User: The target is a DUF4258 domain-containing protein from Clostridia, possibly just one domain of it, and the binder is a nanobody.

Target: MKLRFTAHAEKQLIERKLDKKLVGETVCNPERIIPQGQDVLIYQKVYKETGKEYLLRVAVKLSGDSHVVLTAYKTSKIKKYGGDKS

Starting binder: QVQLVESGGGLVQAGGSLRLSCAVSGRINSGYAVGWFRQAPGKEREFVATIRWGGDTALYADSVKGRFTISRDTAKNMVFLQMNSLKIEDTALYYCAVIPAHFFDNSHEDRYYVYWGQGTQVTVSS

Here is the predicted structure of the unmutated complex.
Amino acid sequence: MKLRFTAHAEKQLIERKLDKKLVGETVCNPERIIPQGQDVLIYQKVYKETGKEYLLRVAVKLSGDSHVVLTAYKTSKIKKYGGDKS
Amino acid sequence: QVQLVESGGGLVQAGGSLRLSCAVSGRINSGYAVGWFRQAPGKEREFVATIRWGGDTALYADSVKGRFTISRDTAKNMVFLQMNSLKIEDTALYYCAVIPAHFFDNSHEDRYYVYWGQGTQVTVSS
């Protein structure tokens, strides 16, 4: 899978100290994908870091064979985004 | 927003044929594939077939290979399921659904599908 990042996404990953490798893993093997309209999908997966769980949410634009990461962030509000609903 | 509307379900005798249609409202592109699932009463939803929107590569569940054919018409924004040699066990509610194409080889996993239709009933009688 070919995954590209916008300049904005690159900057946000640095500012938020998010590992590109982990973002890629979330897109390749998500627990849930939520549509956001206009060809944007949110790929999400729960990760554990030093005994604490967080939800990594990655916004991806699909255009043909192109997968472009627009933004990514992590949150502890797992239930808010369907962490207990499949 | 993408909406999916299935049609073409009905009552058919075993050994007969039926053609299902899925009208796709909104835009999808070659980054997606469209598939069919079915669910019989008291059973889990199961994969039937999926076709790439960009091209015509298809995957089928073993239980329907050789009897069912999936096709698509990108100009009309439609996907079809031709069902031949129908069996009583094919009785189910049939759903159209959309999956990101990079999960095409995982089309049997319903968790990767991002849009679902409401379904059309197929009833096969002896």
């Amino acid at each position: 899978m070919k995954l590209r990042f916008t300049a904005h996404a690159e900057k946000q990953l640095i500012e938020r100290k998010l590992d590109k490798k982990l973002v890629g893993e979330t897109v390749c093997n998500p627990e849930r994908i939520i549509p956001q309209g206009q060809d944007v999908l949110i790929y999400q997966k729960v990760y554990k870091e030093t005994g604490k769980e967080y939800l990594l949410r990655v916004a991806v634009k699909l255009s043909g064979d192109s997968h472009v990461v627009l933004t990514a962030y992590k949150t502890s509000k797992i239930k808010k985004y369907g962490g207990d609903k499949s | 927003q993408v909406q999916l509307v299935e049609s073409g379900g009905g009552l058919v005798q075993a050994g007969g044929s039926l053609r299902l249609s899925c009208a796709v409202s909104g835009r999808i592109n070659s980054g997606y594939a469209v598939g069919w699932f079915r669910q019989a009463p008291g059973k889990e939803r199961e994969f039937v077939a999926t076709i790439r929107w960009g091209g015509d590569t298809a995957l089928y569940a073993d239980s329907v290979k050789g009897r069912f054919t999936i096709s698509r018409d990108t100009a009309k924004n439609m996907v079809f399921l031709q069902m031949n040699s129908l069996k009583i066990e094919d009785t189910a509610l049939y759903y159209c659904a959309v999956i990101p194409a990079h999960f095409f080889d995982n089309s049997h996993e319903d968790r990767y599908y991002v849009y679902w239709g409401q379904g059309t009933q197929v009833t096969v009688s002896s």

Where is the site?

Reply: It spans target strand residues including I33, P35, L41, Y43 and L62, helical V27 and C28, and loop residues such as N29, P30 and G64. Numbering runs sequentially along each chain, without an antibody scheme. No binder here has been made or tested; structures and outcomes alike are computed. Each step mutates the parent sequence, the best binder so far.

User: Step 1 changes N to Q at position 29 and Y to L at position 115. Binder N29 grazes target D39 and L62 through G64, while Y115 rests on target P35. True or false: predicted binding weakens.

Reply: True, by a lot. No reliable pose emerges. Losing an aromatic ring against proline may matter, but the mutations cannot be separated.

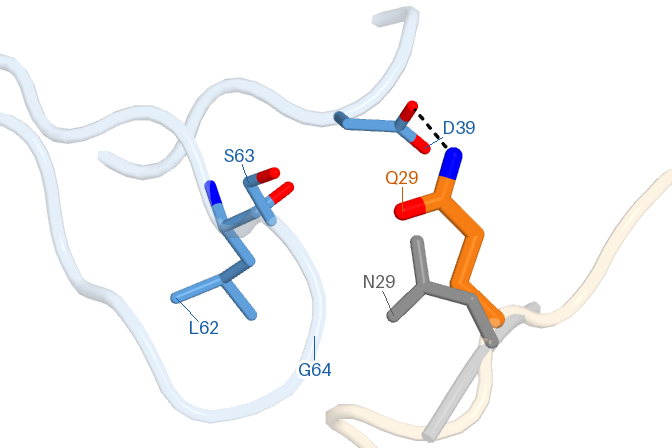
N to Q at position 29 near target D39 and L62, with the old side chain gray, the new orange and target residues blue. Dashes in these pictures mark polar contacts in a single prediction; the text follows the consensus of the predictions, so the two can differ.

User: Step 2 puts Y to L at position 32 with Y to V at position 115. These tyrosines lie against target L62 and P35, respectively. Would predicted binding suffer?

Reply: Yes. Both replacements only brush their partners, probably lacking reach, and the binder's hydrogen bonds to target N29 and P30 disappear.

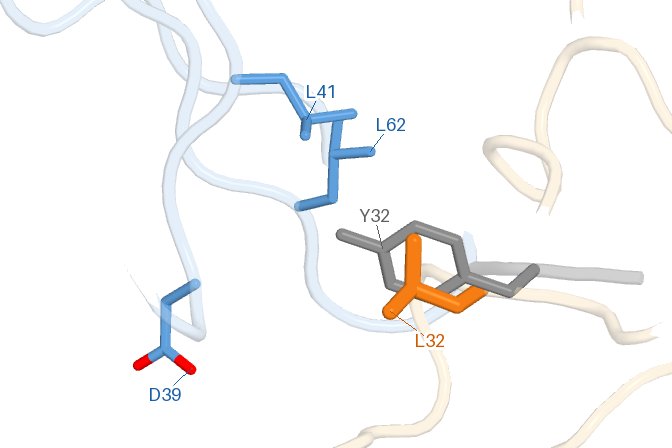
Y to L at position 32, with target D39, L41 and L62.

User: Step 3 revisits those contacts with Y to L at position 32 and Y to F at position 115. Is the prediction stronger or weaker than for the parent sequence?

Reply: Weaker. Both contacts survive, but binder P100 leaves target L62. Merely staying hydrophobic seems insufficient.

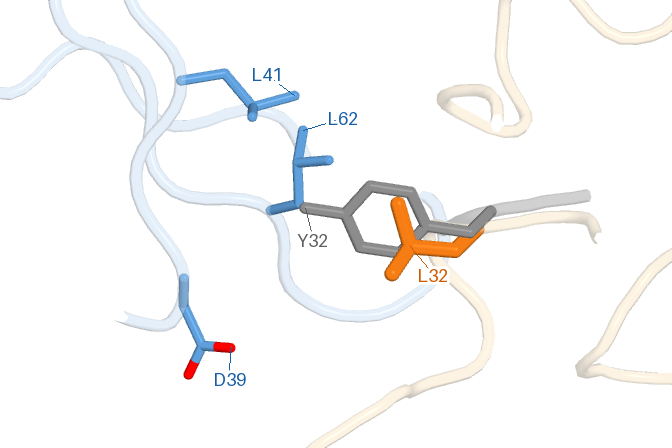
Y to L at position 32 beside target L41 and L62.

User: Step 4 combines Y to K at position 32, P to W at position 100 and Y to W at position 115. Besides the tyrosine contacts, this affects P100's packing against target L41 and L62. True or false: predicted affinity falls.

Reply: True, steeply, with no dependable pose. Charge beside a leucine and added bulk are both plausible causes.

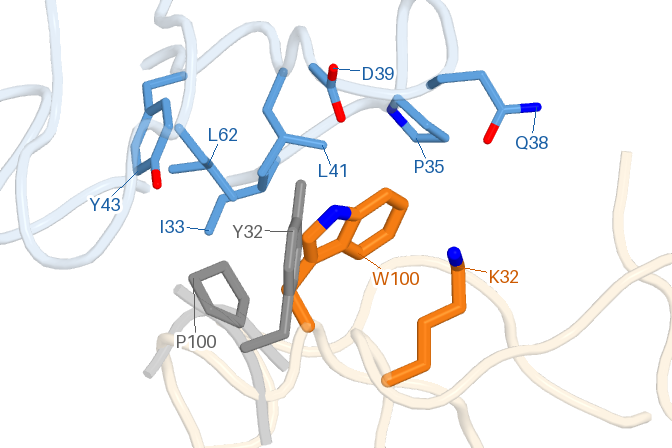
P to W at position 100 and Y to K at position 32, with target I33, L41 and L62.

User: Step 5 makes N to Y at position 29, S to N at position 30 and F to S at position 103. The first two lie loosely near target G64; F103 contacts target C28, P30, I33 and Y43. Would modelled binding suffer?

Reply: It would. Binder Y29 hydrogen-bonds to target D39 and N30 skims target D65, but S103 only grazes target I33. The lost hydrophobic packing probably outweighs the new bond.

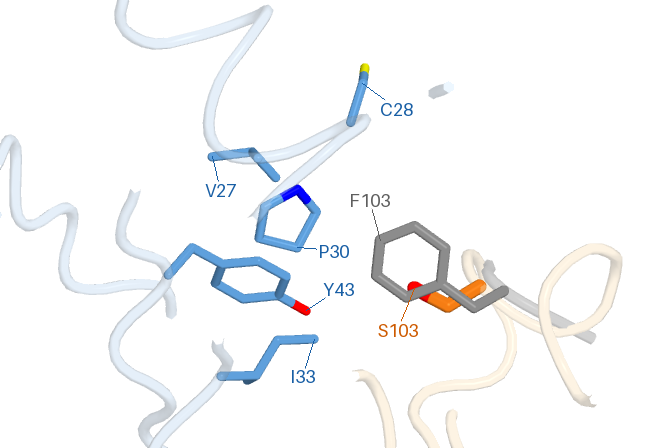
F to S at position 103, with target C28, P30, I33 and Y43.

User: Step 6 is G to A at position 31 and D to E at position 110. G31 skims target L62 and G64; D110 has no stable contact. Stronger or weaker in the predictions?

Reply: Stronger, so this becomes the parent sequence. A31 settles against target L62, while E110 stays unengaged. The added methyl plausibly fills a small gap, though its effect is not isolated.

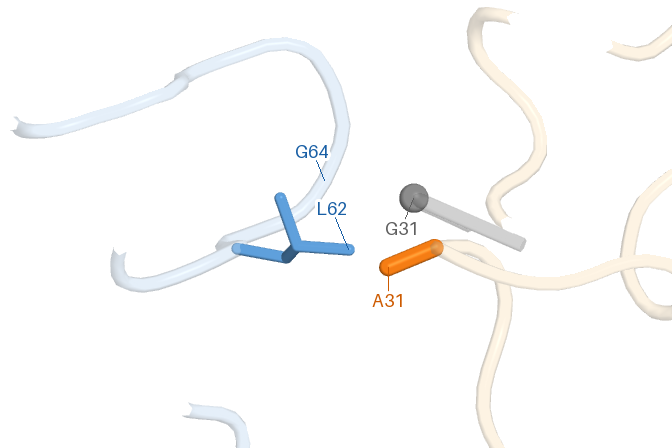
G to A at position 31, with target L62 and G64.

User: Step 7 pairs P to G at position 100, against target L41 and L62, with F to Y at position 103, against target C28, P30, I33 and Y43. True or false: expected binding drops.

Reply: True, sharply, and the pose is uncertain. Glycine may loosen the CDR3 loop, or tyrosine's hydroxyl may fit poorly.

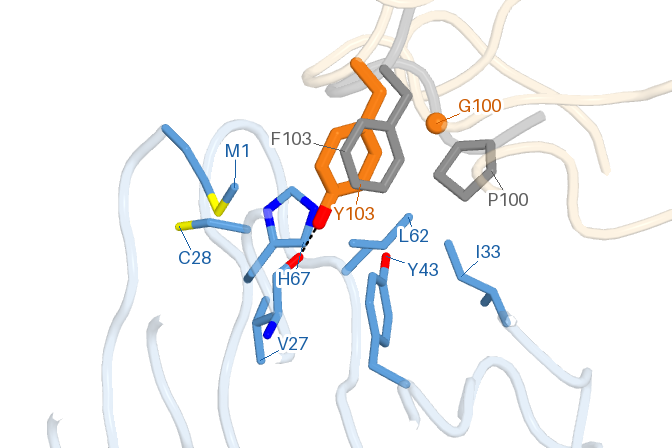
F to Y at position 103 and P to G at position 100, with target I33, Y43 and L62.

User: Step 8 brings Y to N at position 32, beside target L62, and Y to F at position 112. Y112 hydrogen-bonds to target N29 and lies against target P30 and I33. Would predicted binding suffer?

Reply: Yes, severely, with no trustworthy pose. Asparagine offers little hydrophobic surface and phenylalanine lacks the hydroxyl; either could be responsible.

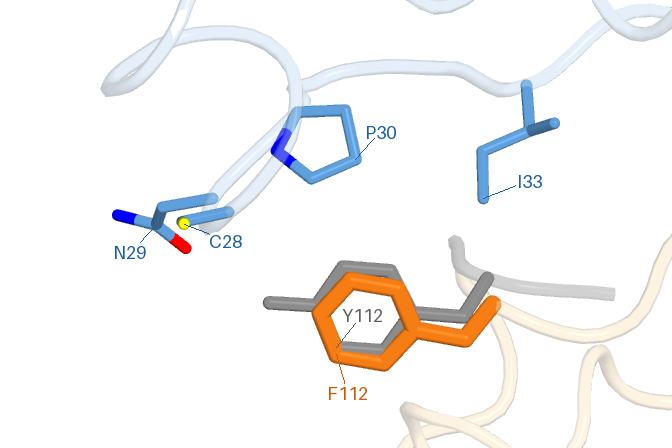
Y to F at position 112, with target N29, P30 and I33.

User: Step 9 has R to I at position 111 and Y to L at position 115. R111 now hydrogen-bonds to target N29, and Y115 covers target P35. A stronger or weaker predicted binder?

Reply: Much weaker, without a credible pose. Isoleucine's side chain cannot hydrogen-bond, and L115 also appears in step 1, so both are suspect.

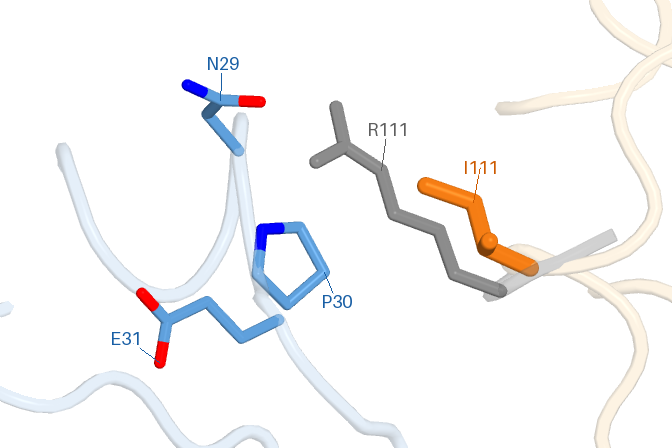
R to I at position 111, with target N29, P30 and E31.

User: Step 10 joins A to F at position 31, Y to S at position 112 and Y to W at position 115. The old residues meet target L62, the N29 region and P35, respectively. True or false: modelled binding weakens.

Reply: True, greatly. No pose is convincing, so crowding at 31 or 115 and lost packing at 112 remain guesses.

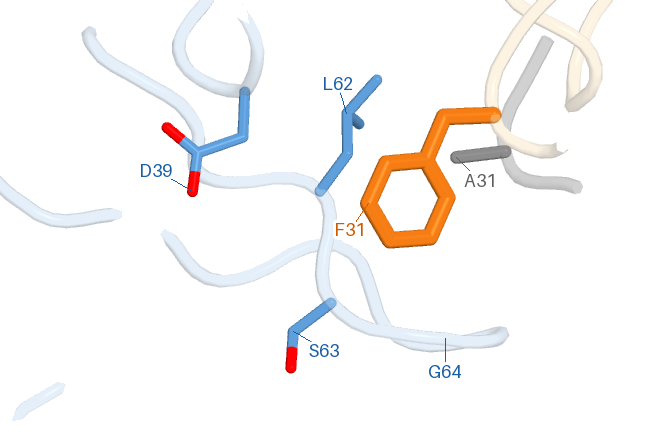
A to F at position 31, with target L62, S63 and G64.

User: Step 11 changes I to L at position 28, D to Y at position 105 and S to A at position 107. None touches the target consistently. Would predicted binding suffer?

Reply: No, it would improve, and all three enter the parent sequence. The new residues also lack lasting contacts, so the interface does not explain the gain.

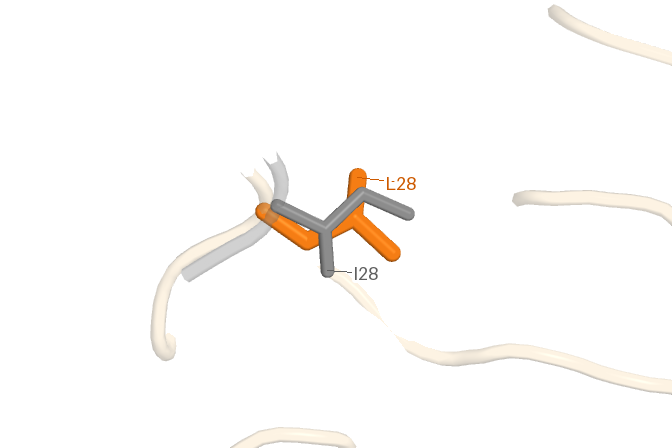
I to L at position 28, with no target residue near enough to draw.

User: Step 12 is Y to W at position 32, against target L62, and P to I at position 100, against target L41 and L62. Is predicted binding stronger or weaker?

Reply: Weaker. W32 adds target L41, and I100 adds target I33 and Y43. However, binder A31 loses its packing and binder H102 its hydrogen bond to target Y43. The larger side chains may displace their neighbors.

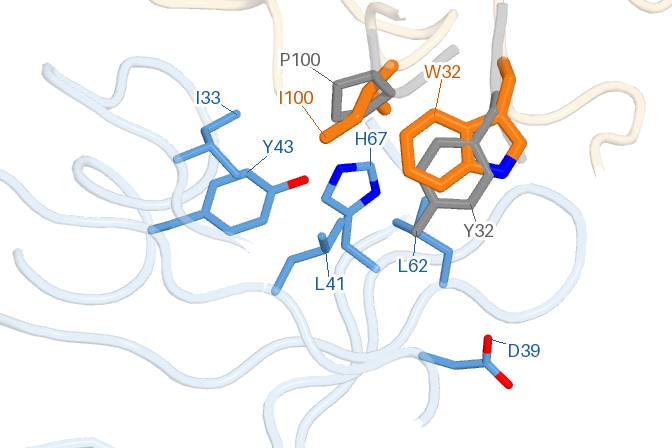
P to I at position 100 and Y to W at position 32, with target L41, Y43 and L62.

User: Step 13 makes R to Q at position 111, hydrogen-bonded to target N29, and V to M at position 114, against target I33 and L41. True or false: computed affinity declines.

Reply: True, substantially. Q111 loses the bond and only brushes target P30 through I33, while M114 trades target I33 for P35. Glutamine may be too short and methionine too long, despite a new hydrogen bond from binder Y32 to target D39.

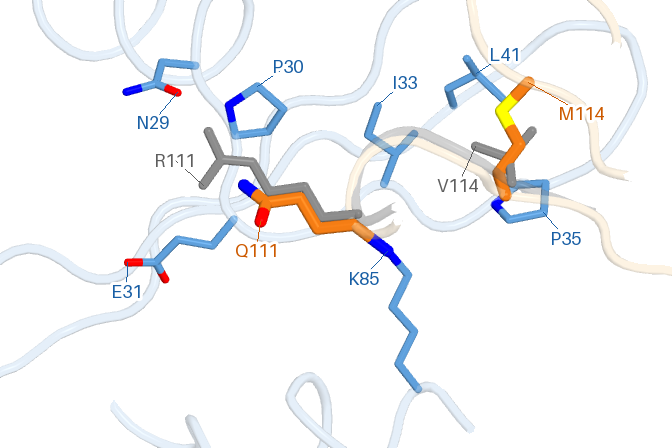
R to Q at position 111 and V to M at position 114, with target N29, I33, P35 and L41.

User: Step 14 introduces A to S at position 31, now against target L62 and G64, and T to S at position 57, which has no regular contact. Would predicted binding suffer?

Reply: No, it would hold about steady, and the parent sequence stays. S31 keeps target L62 and hydrogen-bonds to the target's G64 backbone; S57 remains unengaged. Another small side chain apparently fits at 31.

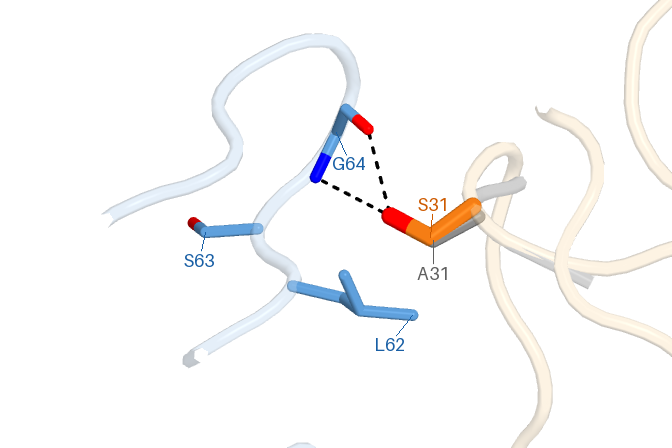
A to S at position 31, with target L62 and G64.

User: Step 15 couples Y to M at position 32, beside target L62, with F to Q at position 103, against target C28, P30, I33 and Y43. Stronger or weaker, as modelled?

Reply: Weaker. M32 loses steady contact, and binder R111 loses its bond to target N29. Q103 hydrogen-bonds to the target backbone at V27 and C28, which apparently cannot offset those losses and the missing ring.

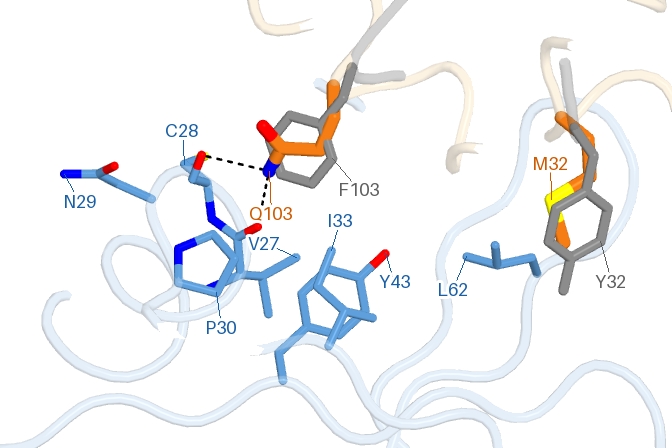
F to Q at position 103 and Y to M at position 32, with target V27, C28 and L62.

User: Step 16 is D to P at position 56, which has no stable contact, and F to L at position 103, on that same patch around target P30. True or false: predicted binding weakens.

Reply: False; it tightens, giving a new parent sequence. L103 keeps only target P30, but binder P100, H102 and R111 gain packing on target I33, V27 and E31, respectively. A smaller hydrophobic residue may let CDR3 settle closer, though P56, still unengaged, could contribute.

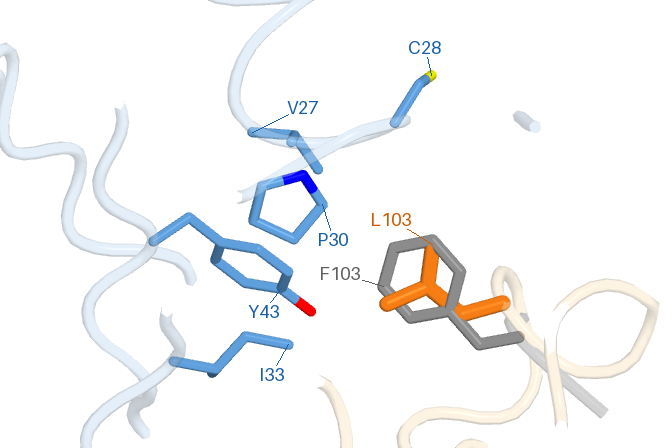
F to L at position 103, with target V27, P30 and I33.

User: Step 17 makes Y to W at position 32, against target L62, and P to T at position 100, against target I33, L41 and L62. Would expected binding suffer?

Reply: Yes. W32 again adds target L41. T100 hydrogen-bonds to target Y43 but gives up target I33 and L41, suggesting that proline suits this hydrophobic surface better.

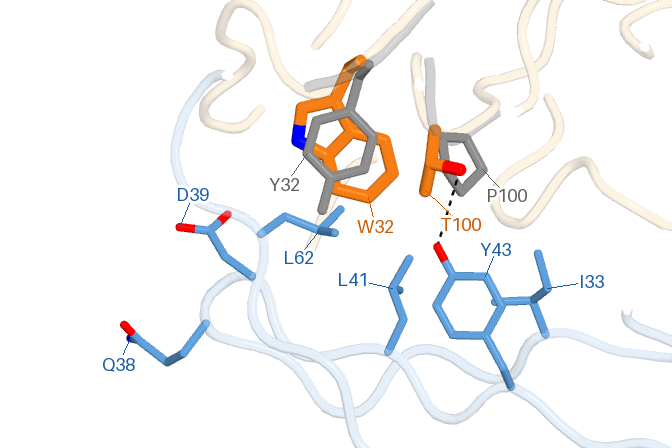
P to T at position 100 and Y to W at position 32, with target I33, L41, Y43 and L62.

User: Step 18 changes A to G at position 31, against target L62 and G64, and Y to D at position 115, against target P35. Stronger or weaker in the predictions?

Reply: Far weaker. G31 swaps its packing for a backbone hydrogen bond with target G64, and D115 hardly reaches target P35. Both give up nonpolar surface, the likely cost.

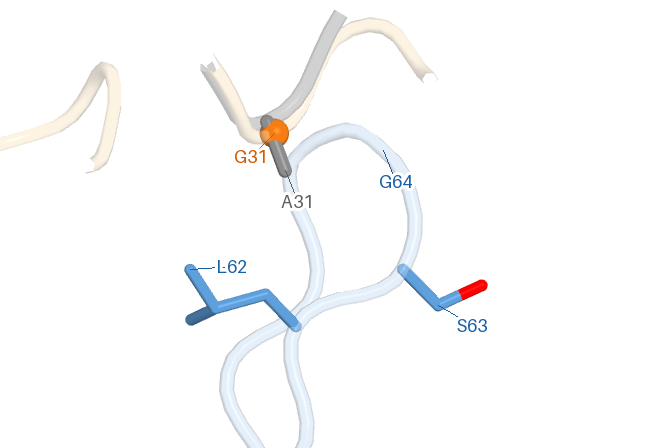
A to G at position 31, with target L62, S63 and G64.

User: Which design is best overall?

Reply: The step 16 design, which carries L28, A31, P56, L103, Y105, A107 and E110. Its modelled interface is confident, and it is predicted to bind far better than the starting binder.

Final binder: QVQLVESGGGLVQAGGSLRLSCAVSGRLNSAYAVGWFRQAPGKEREFVATIRWGGPTALYADSVKGRFTISRDTAKNMVFLQMNSLKIEDTALYYCAVIPAHLFYNAHEERYYVYWGQGTQVTVSS

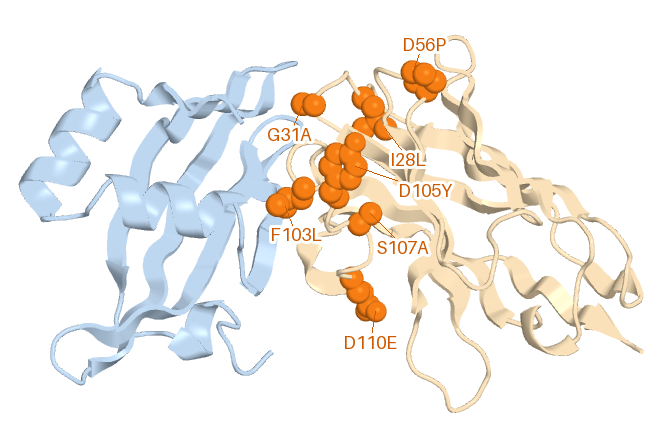
The final complex, with the target pale blue, the binder pale orange and the mutated side chains as orange spheres.

User: What does this target want from a binder?

Reply: The predictions favor close hydrophobic packing supported by hydrogen bonds. In CDR1, that means a small side chain at 31, alanine or serine, and Y32, both against target L62. In CDR3, compact P100 and V114 cover target I33 and L41, L103 meets target P30, and Y115 lies on target P35. Binder H102, R111 and Y112 hydrogen-bond to target Y43, the P30 backbone and N29, respectively, although H102 is never varied.

The predictions disfavor replacing the tyrosines or R111, adding bulk at 31, 100 or 114, and trading hydrophobic packing for polar groups at 100 or 103. Every step combines mutations, so these preferences are inferences.